# Fitting a helical minibinder to the strands of a bacterial DNA-binding protein

This site on a bacterial DNA-binding protein presents two kinds of chemistry side by side. Its strands expose hydrophobic side chains, while the turn beside them carries a cluster of aspartates. A binder has to cover the nonpolar surface without leaving those carboxylates cut off from water and unpaired.

Target sequence: MVLTDKNNVIEALSALAEREKIPSATFFGIGFAGVATFGFYDFDDKVFIPKTYNNMELASLTGSIAWQNGKPSIHAHGTTTGADYVASGGHILDLEVGTGSIEITILRHEQKLERKIDPAIQANVLQVR

Starting minibinder, 63 residues: MSEEARVDLDRAARIFKRIAREQGMPPDSYDRFFRAYRRHNPQYTDDDIAEFERMLRAVKAEP

In silico complex, binder last:
Amino acid sequence: MVLTDKNNVIEALSALAEREKIPSATFFGIGFAGVATFGFYDFDDKVFIPKTYNNMELASLTGSIAWQNGKPSIHAHGTTTGADYVASGGHILDLEVGTGSIEITILRHEQKLERKIDPAIQANVLQVR
Amino acid sequence: MSEEARVDLDRAARIFKRIAREQGMPPDSYDRFFRAYRRHNPQYTDDDIAEFERMLRAVKAEP
């Protein structure tokens, strides 16, 4: 899958999963991010702390597609680098293609997988049964 | 507040509203987010933080 024109990566993966009825998948990608927002999970306050980078190389993107409450659940981590080659990254809260493109390889699996909020940490956890 | 700071803070507020809507966050989640975000971003002035609190309340109140 190759995304351009300021498309949102999380939305595109969700739409693909619904249209193709993907039971679960692993994906990885590279490219150029117009907007990348990472989240650091604060276990004391049980919230993600967002940080946004603009116009960055997307050096890595990895994640999985599963389901939660009948909707696609996209879990992604990644790394960006800028003109100074300094890397930042982690959990991805939002990812948007900028001027270039982001190419994503998707490996479909046959087993349907689901995610559920773990009440102890208030975070979404993949359920393997 | 600088224009750059305003854009960053508005984006943070809107991302948290999306997360709260999608995950059904507890009623106090906005207060916890504000406290945690402030703690992790000490570069903002008291005036910036006051405006951020107003942004967060405005975004929380949107349908």

The binder's first helix lies against target Thr37, Thr52 and Leu93. Its second lays aromatic rings over target Val47, Ile49 and Pro50 and brings arginines to Asp42 and Asp45. Each candidate carries substitutions in the binder and is compared with the parent, the best design so far. All structures and outcomes come from computation, not from experiment.

## Asp8 to Glu

Changing Asp8 to Glu gives a predicted loss. The aspartate, on helix 1, has no stable partner, whereas the longer glutamate hydrogen-bonds to the backbone of target Thr52. Binder Arg18 and Ala36 also gain packing, so the contacts do not explain the result.

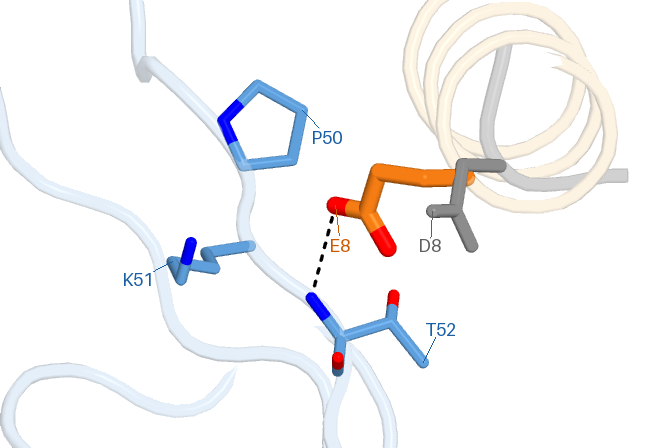
Asp8 to Glu, with the old side chain gray, the new one orange, and target Pro50, Lys51 and Thr52 blue. Here and below, any dashes link polar atoms that lie close in one sampled model; the text goes by what most predictions agree on, which may be fewer bonds.

## Phe16 to His, Asp47 to Glu and Glu53 to Gln

This candidate combines Phe16 to His, Asp47 to Glu and Glu53 to Gln, and ranks far better, becoming the parent. On helix 1, Phe16 rests against target Val47, which histidine only grazes, and binder Ile19 now reaches target Phe48. The other two positions, on helix 3, have no lasting target contact before or after. A smaller ring may let helix 1 settle differently, but no single substitution can take the credit.

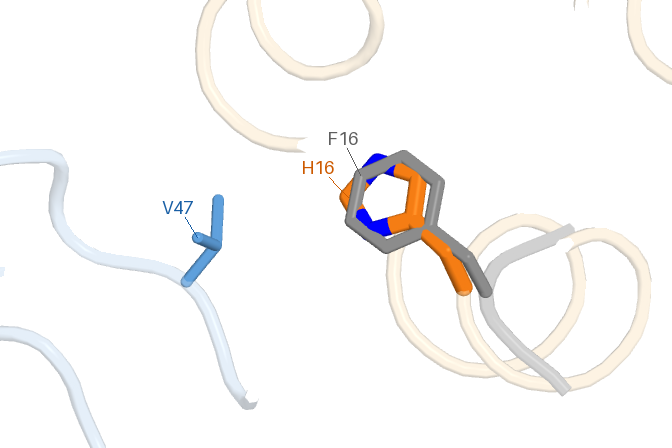
Phe16 to His beside target Val47.

## Arg11 to Glu, Ile15 to Phe and Ile19 to Phe

Together, Arg11 to Glu, Ile15 to Phe and Ile19 to Phe are predicted to be harmless but no improvement, so the parent stays. Glu11 largely withdraws from target Thr52. Phe15 trades target Thr37 for Phe48 and Pro50, while Phe19 keeps Phe48 and gives up Leu93. Gains and losses along helix 1 and elsewhere may simply cancel.

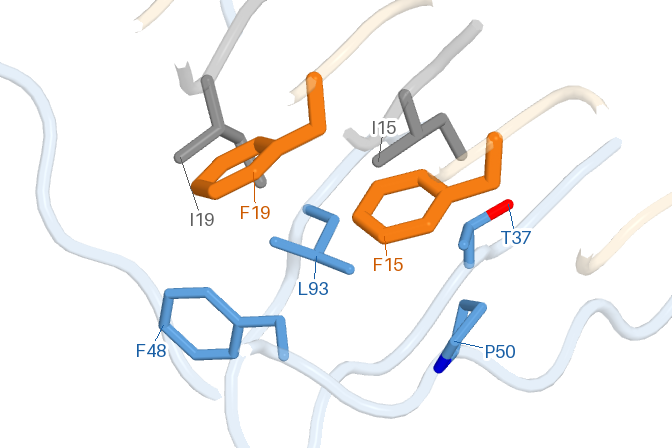
Ile15 to Phe and Ile19 to Phe, with target Thr37, Phe48, Pro50 and Leu93.

## Arg11 to Asn, Arg18 to Asn and Phe33 to Leu

With Arg11 to Asn, Arg18 to Asn and Phe33 to Leu, predicted affinity is lower. The short asparagines lose the packing against target Thr52 and the hydrogen bond to the Leu93 backbone. On helix 2, Leu33 meets target Ile49 instead of Val47 and Pro50. New contacts, including a salt bridge from binder Asp8 to target Lys51, apparently do not compensate.

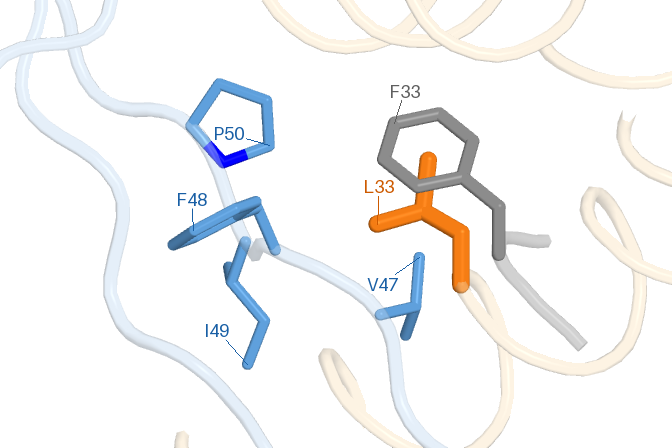
Phe33 to Leu, with target Val47, Phe48, Ile49 and Pro50.

## Asp8 to Glu in the His16 background

Asp8 to Glu, now made in the parent carrying His16, ranks better and is carried forward. Where aspartate has no regular contact, glutamate brushes target Pro50, Lys51 and Thr52, and binder Ile15 gains packing against Pro50. The benefit may come through that seating of helix 1. Since the same substitution is a predicted loss in the starting design, its value depends on the rest of the binder.

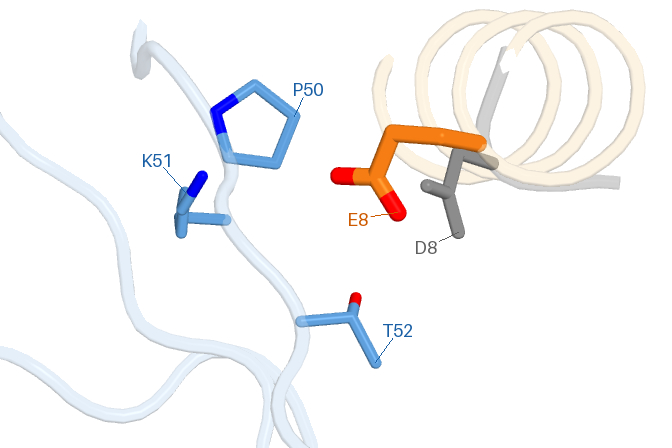
Asp8 to Glu near target Pro50, Lys51 and Thr52.

## Val7 to Glu, His16 to Phe and His40 to Asn

Val7 to Glu, His16 to Phe and His40 to Asn produce a large predicted loss. The binder cannot be placed reliably, so its new contacts are unknown. In the parent, Val7 is off the interface, while His40 on helix 2 lies against target Phe40 and Ile49 and hydrogen-bonds to Asp42. Losing that ring is a plausible cause, as is the reversal at position 16.

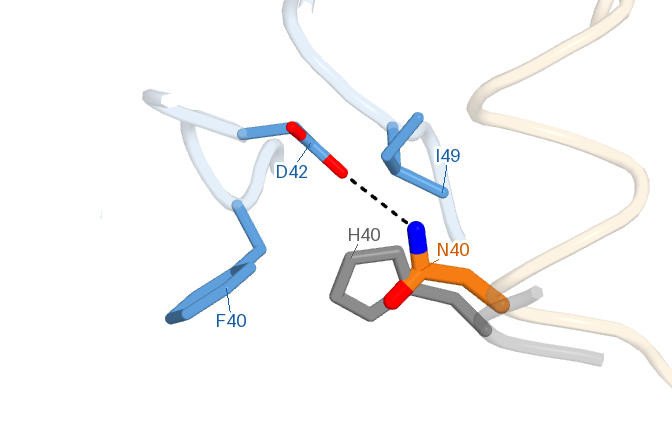
His40 to Asn, with target Phe40, Asp42 and Ile49.

## Ala36 to Arg

On its own, Ala36 to Arg is predicted to weaken binding greatly. The alanine on helix 2 fits against target Asp42 and Asp45. Arginine forms salt bridges with both and with Asp44, and reaches target Val47 and Ile49. However, binder Arg39 loses its salt bridges and His40 its hydrogen bond, suggesting that the newcomer displaces neighbours already well placed to serve these carboxylates.

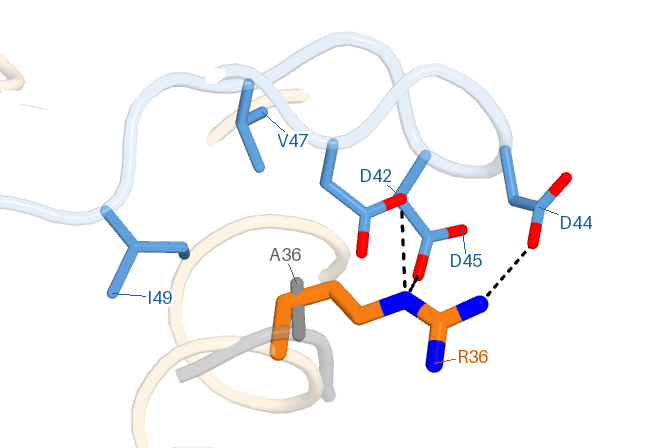
Ala36 to Arg among target Asp42, Asp44, Asp45, Val47 and Ile49.

## Leu9 to Phe, Arg39 to Lys and Ala58 to Arg

With Leu9 to Phe, Arg39 to Lys and Ala58 to Arg, the candidate ranks worse. Lysine preserves the salt bridges to target Asp42 and Asp45, and positions 9 and 58 remain off the interface. Yet binder Ile19, Phe33 and Tyr37 lose target Phe48, Val47 and Ile49, respectively. Thinner hydrophobic packing is the likely cost, though its source is unresolved.

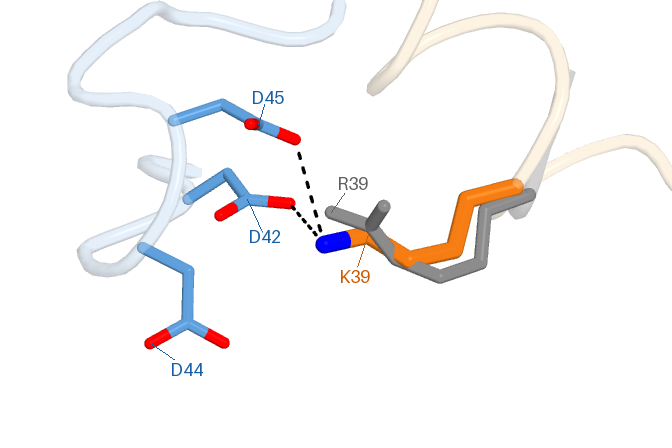
Arg39 to Lys facing target Asp42, Asp44 and Asp45.

## Arg11 to Gln, Ile15 to Met and Arg32 to Leu

The combination of Arg11 to Gln, Ile15 to Met and Arg32 to Leu is predicted to be very harmful. Gln11 retains target Thr52, and Met15 adds Leu93 to its partners. Leu32, on helix 2, cannot make arginine's hydrogen bond to the target Asp45 backbone. Binder Arg18 also exchanges its backbone bond for a salt bridge to target Asp94. The lost hydrogen bonds may outweigh the additions.

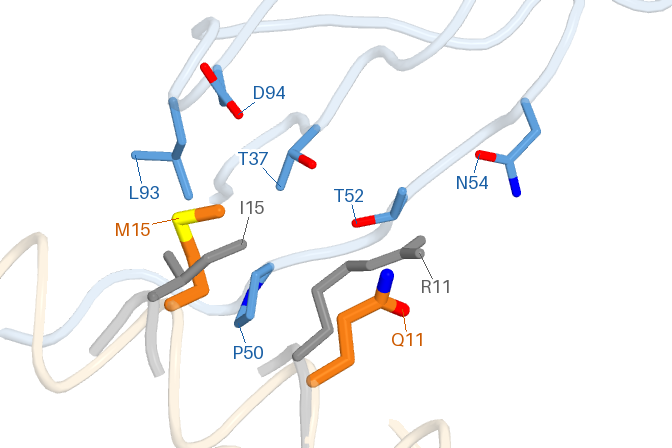
Ile15 to Met and Arg11 to Gln, with target Thr37, Pro50, Thr52 and Leu93.

## Arg11 to Lys, Ser29 to Glu and Arg32 to Ala

Arg11 to Lys, Ser29 to Glu and Arg32 to Ala add up to a predicted loss. Lys11 keeps target Thr52 and adds a salt bridge to Asp94, while Glu29 loses serine's faint contact with target Val47. Ala32 forfeits the bond to the target Asp45 backbone, and binder Ile15 leaves target Pro50. Either of those last changes could contribute.

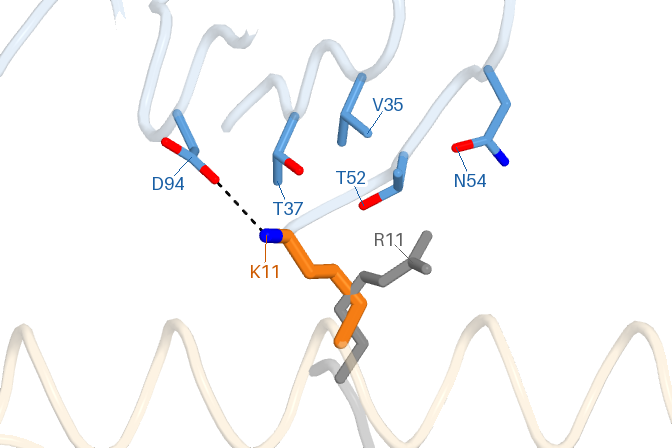
Arg11 to Lys near target Thr37, Thr52 and Asp94.

## Glu8 to Lys, Ala36 to Gly and Arg39 to Tyr

The candidate bearing Glu8 to Lys, Ala36 to Gly and Arg39 to Tyr ranks far worse. Lys8 only skims target Thr52. Glycine removes the methyl group that sits against target Asp42 and Asp45, and neutral tyrosine cannot replace arginine's salt bridges to them. Weaker pairing with the acidic turn probably matters, and glycine may also loosen the helix.

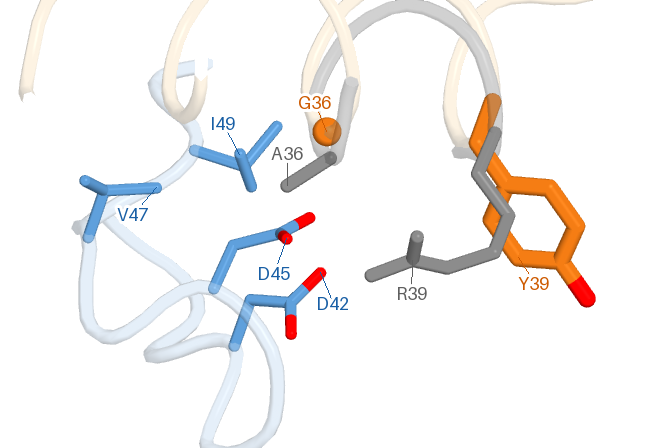
Ala36 to Gly and Arg39 to Tyr, with target Asp42, Asp45, Val47 and Ile49.

## Glu8 to Leu

Glu8 to Leu lowers predicted affinity. Leucine settles against target Thr52, replacing glutamate's light contact along Pro50, Lys51 and Thr52, while binder Ile15 loses Pro50. Closer local packing seems to come at a neighbour's expense.

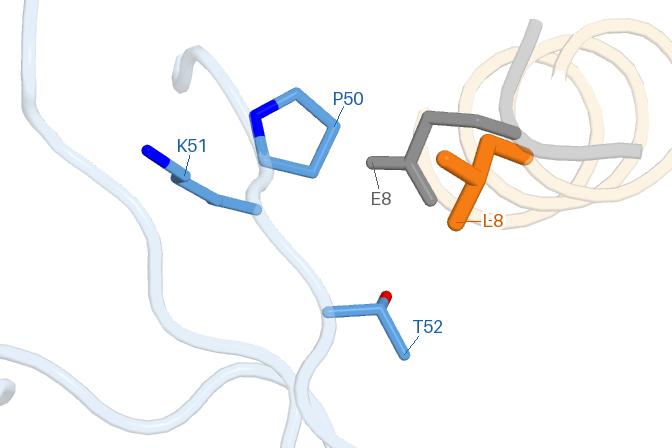
Glu8 to Leu beside target Pro50, Lys51 and Thr52.

## Ala36 to Tyr

For Ala36 to Tyr, the predicted loss is large. The ring keeps alanine's partners and adds target Val47 and Ile49, but the binder shifts. Although its His16 gains a hydrogen bond to the target Phe48 backbone, its Arg18 and Arg32 lose their backbone bonds. As with arginine, bulk here appears to disrupt the surrounding polar contacts.

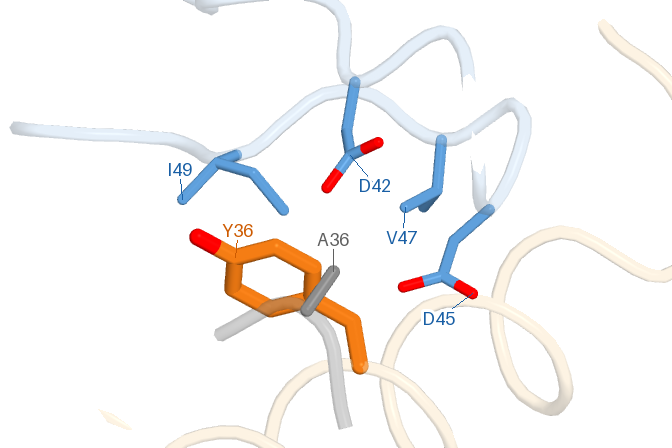
Ala36 to Tyr against target Asp42, Asp45, Val47 and Ile49.

## Met25 to Ile

Met25 to Ile ranks far worse. Methionine, in the loop between the first two helices, lightly touches target Lys46 and Val47, and isoleucine makes no persistent contact. So small a difference does not explain the outcome, though a beta-branched side chain might alter the loop's shape.

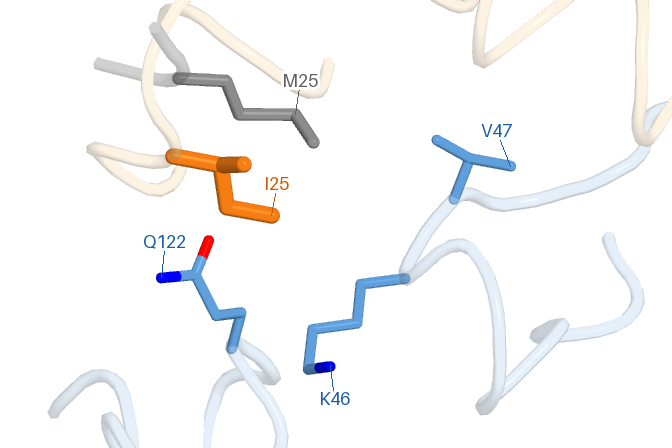
Met25 to Ile, with target Lys46, Val47 and Gln122.

## Arg11 to Leu, Ala12 to Leu and Tyr37 to Phe

After Arg11 to Leu, Ala12 to Leu and Tyr37 to Phe, predicted affinity is much lower. The modelled placement is too uncertain to interpret. In the parent, Arg11 lies on target Thr52, Ala12 is just within reach of target Pro50, and Tyr37 covers target Ile49 and Pro50. Crowding near that proline is one possibility.

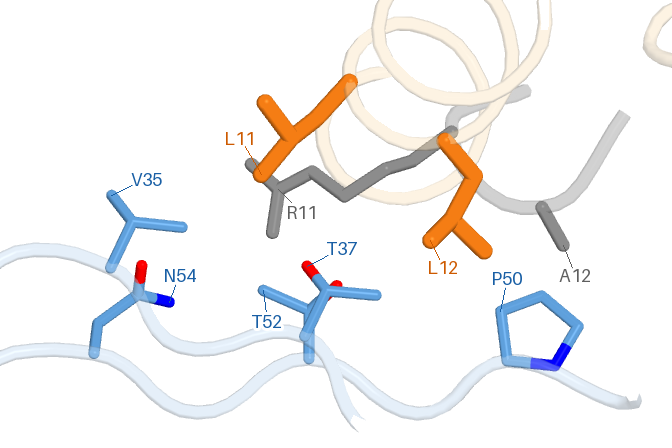
Arg11 to Leu and Ala12 to Leu, with target Thr37, Pro50 and Thr52.

## Arg32 to Leu

Made alone, Arg32 to Leu is predicted to weaken binding sharply. Arginine lies along target Asp45 and hydrogen-bonds to its backbone, whereas leucine merely grazes Asp45 and Val47. Binder Ala36 also loses target Asp42. Together with both earlier candidates lacking Arg32, this suggests that the position needs a long hydrogen-bond donor.

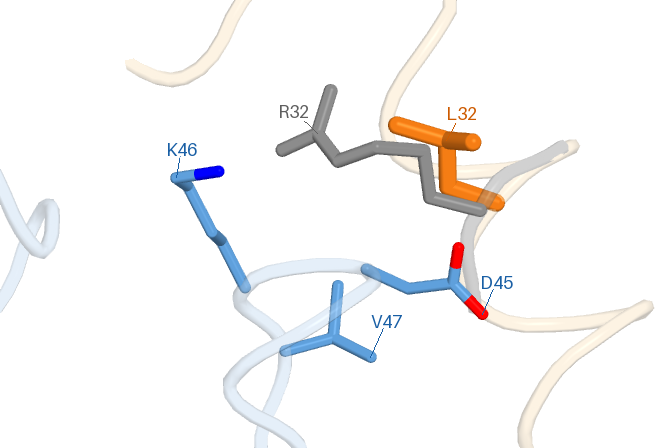
Arg32 to Leu beside target Asp45, Lys46 and Val47.

## Ala12 to Ser, Ala36 to Val and Arg39 to Lys

Ala12 to Ser, Ala36 to Val and Arg39 to Lys are jointly predicted to be very harmful. Ser12 keeps alanine's marginal contact with target Pro50. Val36 spreads onto target Val47 and Ile49, Lys39 makes no salt bridge, and binder Phe33, Tyr37 and His40 each lose some packing. Because lysine keeps its bridges in the earlier candidate with Ala36, valine may be what obstructs it.

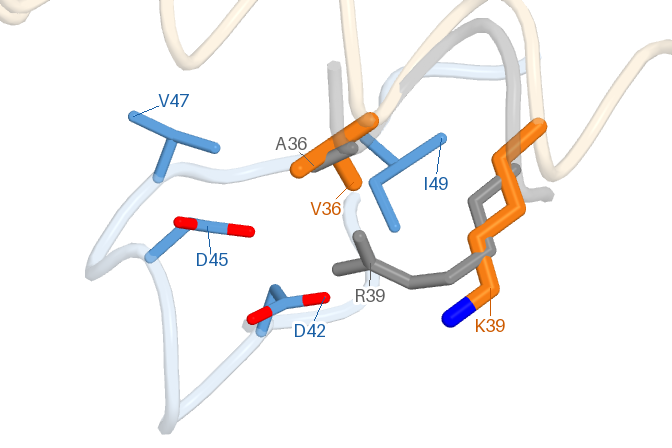
Ala36 to Val and Arg39 to Lys, with target Asp42, Asp45, Val47 and Ile49.

## Glu8 to Phe

The substitution Glu8 to Phe ranks worse. Like leucine, phenylalanine replaces glutamate's glancing contacts with firmer packing against target Thr52, and binder Ile15 again loses target Pro50. The repetition suggests that a hydrophobic group here seats helix 1 less favorably.

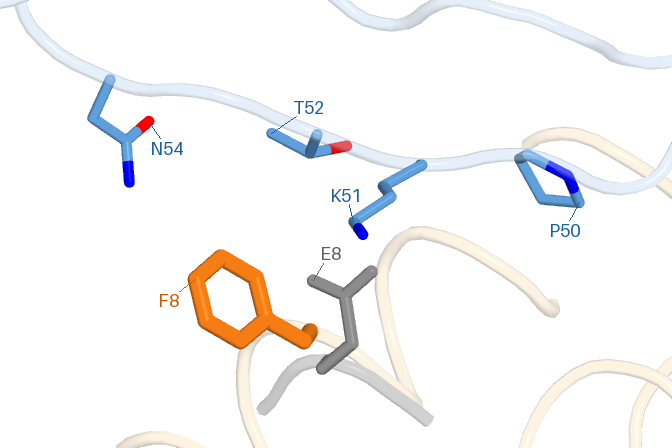
Glu8 to Phe near target Pro50, Lys51, Thr52 and Asn54.

## Gln23 to Val, Phe33 to Tyr and Asn41 to Gly

Combining Gln23 to Val, Phe33 to Tyr and Asn41 to Gly brings a large predicted loss. No dependable model of the complex emerges, so only the parent's contacts offer clues. There, Gln23 on helix 1 brushes target Ile117 and Gln122, Asn41 in the loop after helix 2 just reaches target Ile49, and Phe33 rests on target Val47 and Pro50. Tyrosine's hydroxyl may fit poorly against that nonpolar patch, and glycine may loosen the loop, but the effects of the three substitutions cannot be separated.

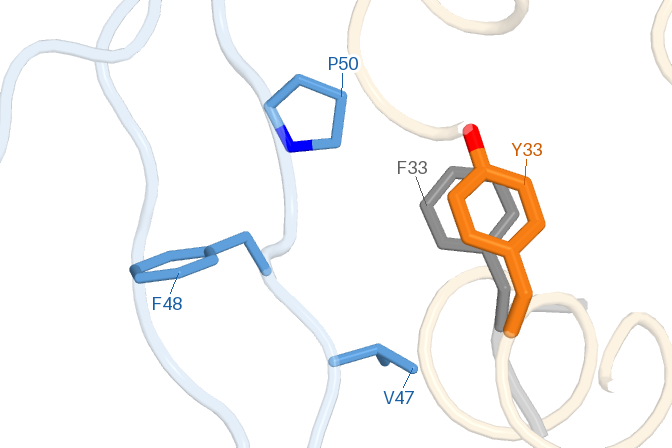
Phe33 to Tyr, with target Val47, Phe48 and Pro50.

## The final design and what this target favors

The best design carries Asp8 to Glu, Phe16 to His, Asp47 to Glu and Glu53 to Gln. It ranks far better than the start, and its interface is predicted with confidence.

Final sequence: MSEEARVELDRAARIHKRIAREQGMPPDSYDRFFRAYRRHNPQYTDEDIAEFQRMLRAVKAEP

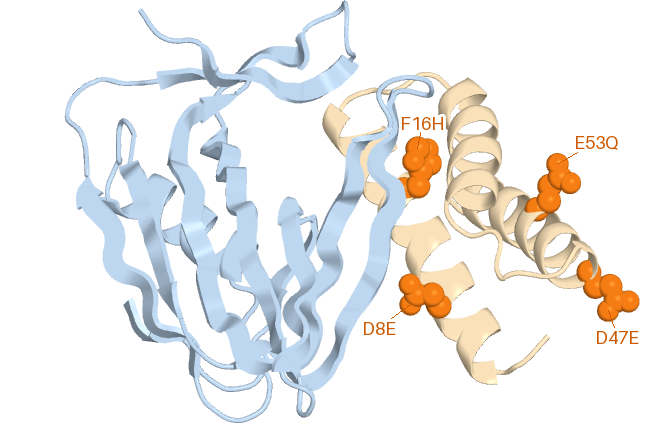
The final complex, with the target pale blue, the binder pale orange and side chains that differ from the start as orange spheres.

At the target's acidic turn, the predictions favor long, positively charged donors on helix 2. Binder Arg32 bonds to the target Asp45 backbone, Arg35 pairs with its carboxylate, and Arg39 bridges target Asp42 and Asp45. The evidence is clearest for Arg32, the only one replaced alone. Among these arginines, position 36 is best left as alanine, since larger residues add contacts of their own while their neighbours lose others.

Across the strands, the favored design uses binder Phe33, Tyr37 and His40 to cover target Val47, Ile49, Pro50 and Phe40, with the histidine also bonding to Asp42. On helix 1, hydrophobic Ile15 and Ile19 cover target Thr37, Pro50, Phe48 and Leu93, while Arg11 lies on target Thr52 and Arg18 bonds to the Leu93 backbone. This helix tolerates some exchange of packing.

The predictions also favor keeping binder Met25, His16 with its two companion substitutions, and Glu8 in that background. They argue against hydrophobic residues at positions 8 and 32, bulk at position 36, and judging any substitution by its new contacts without checking what the rest of the interface gives up.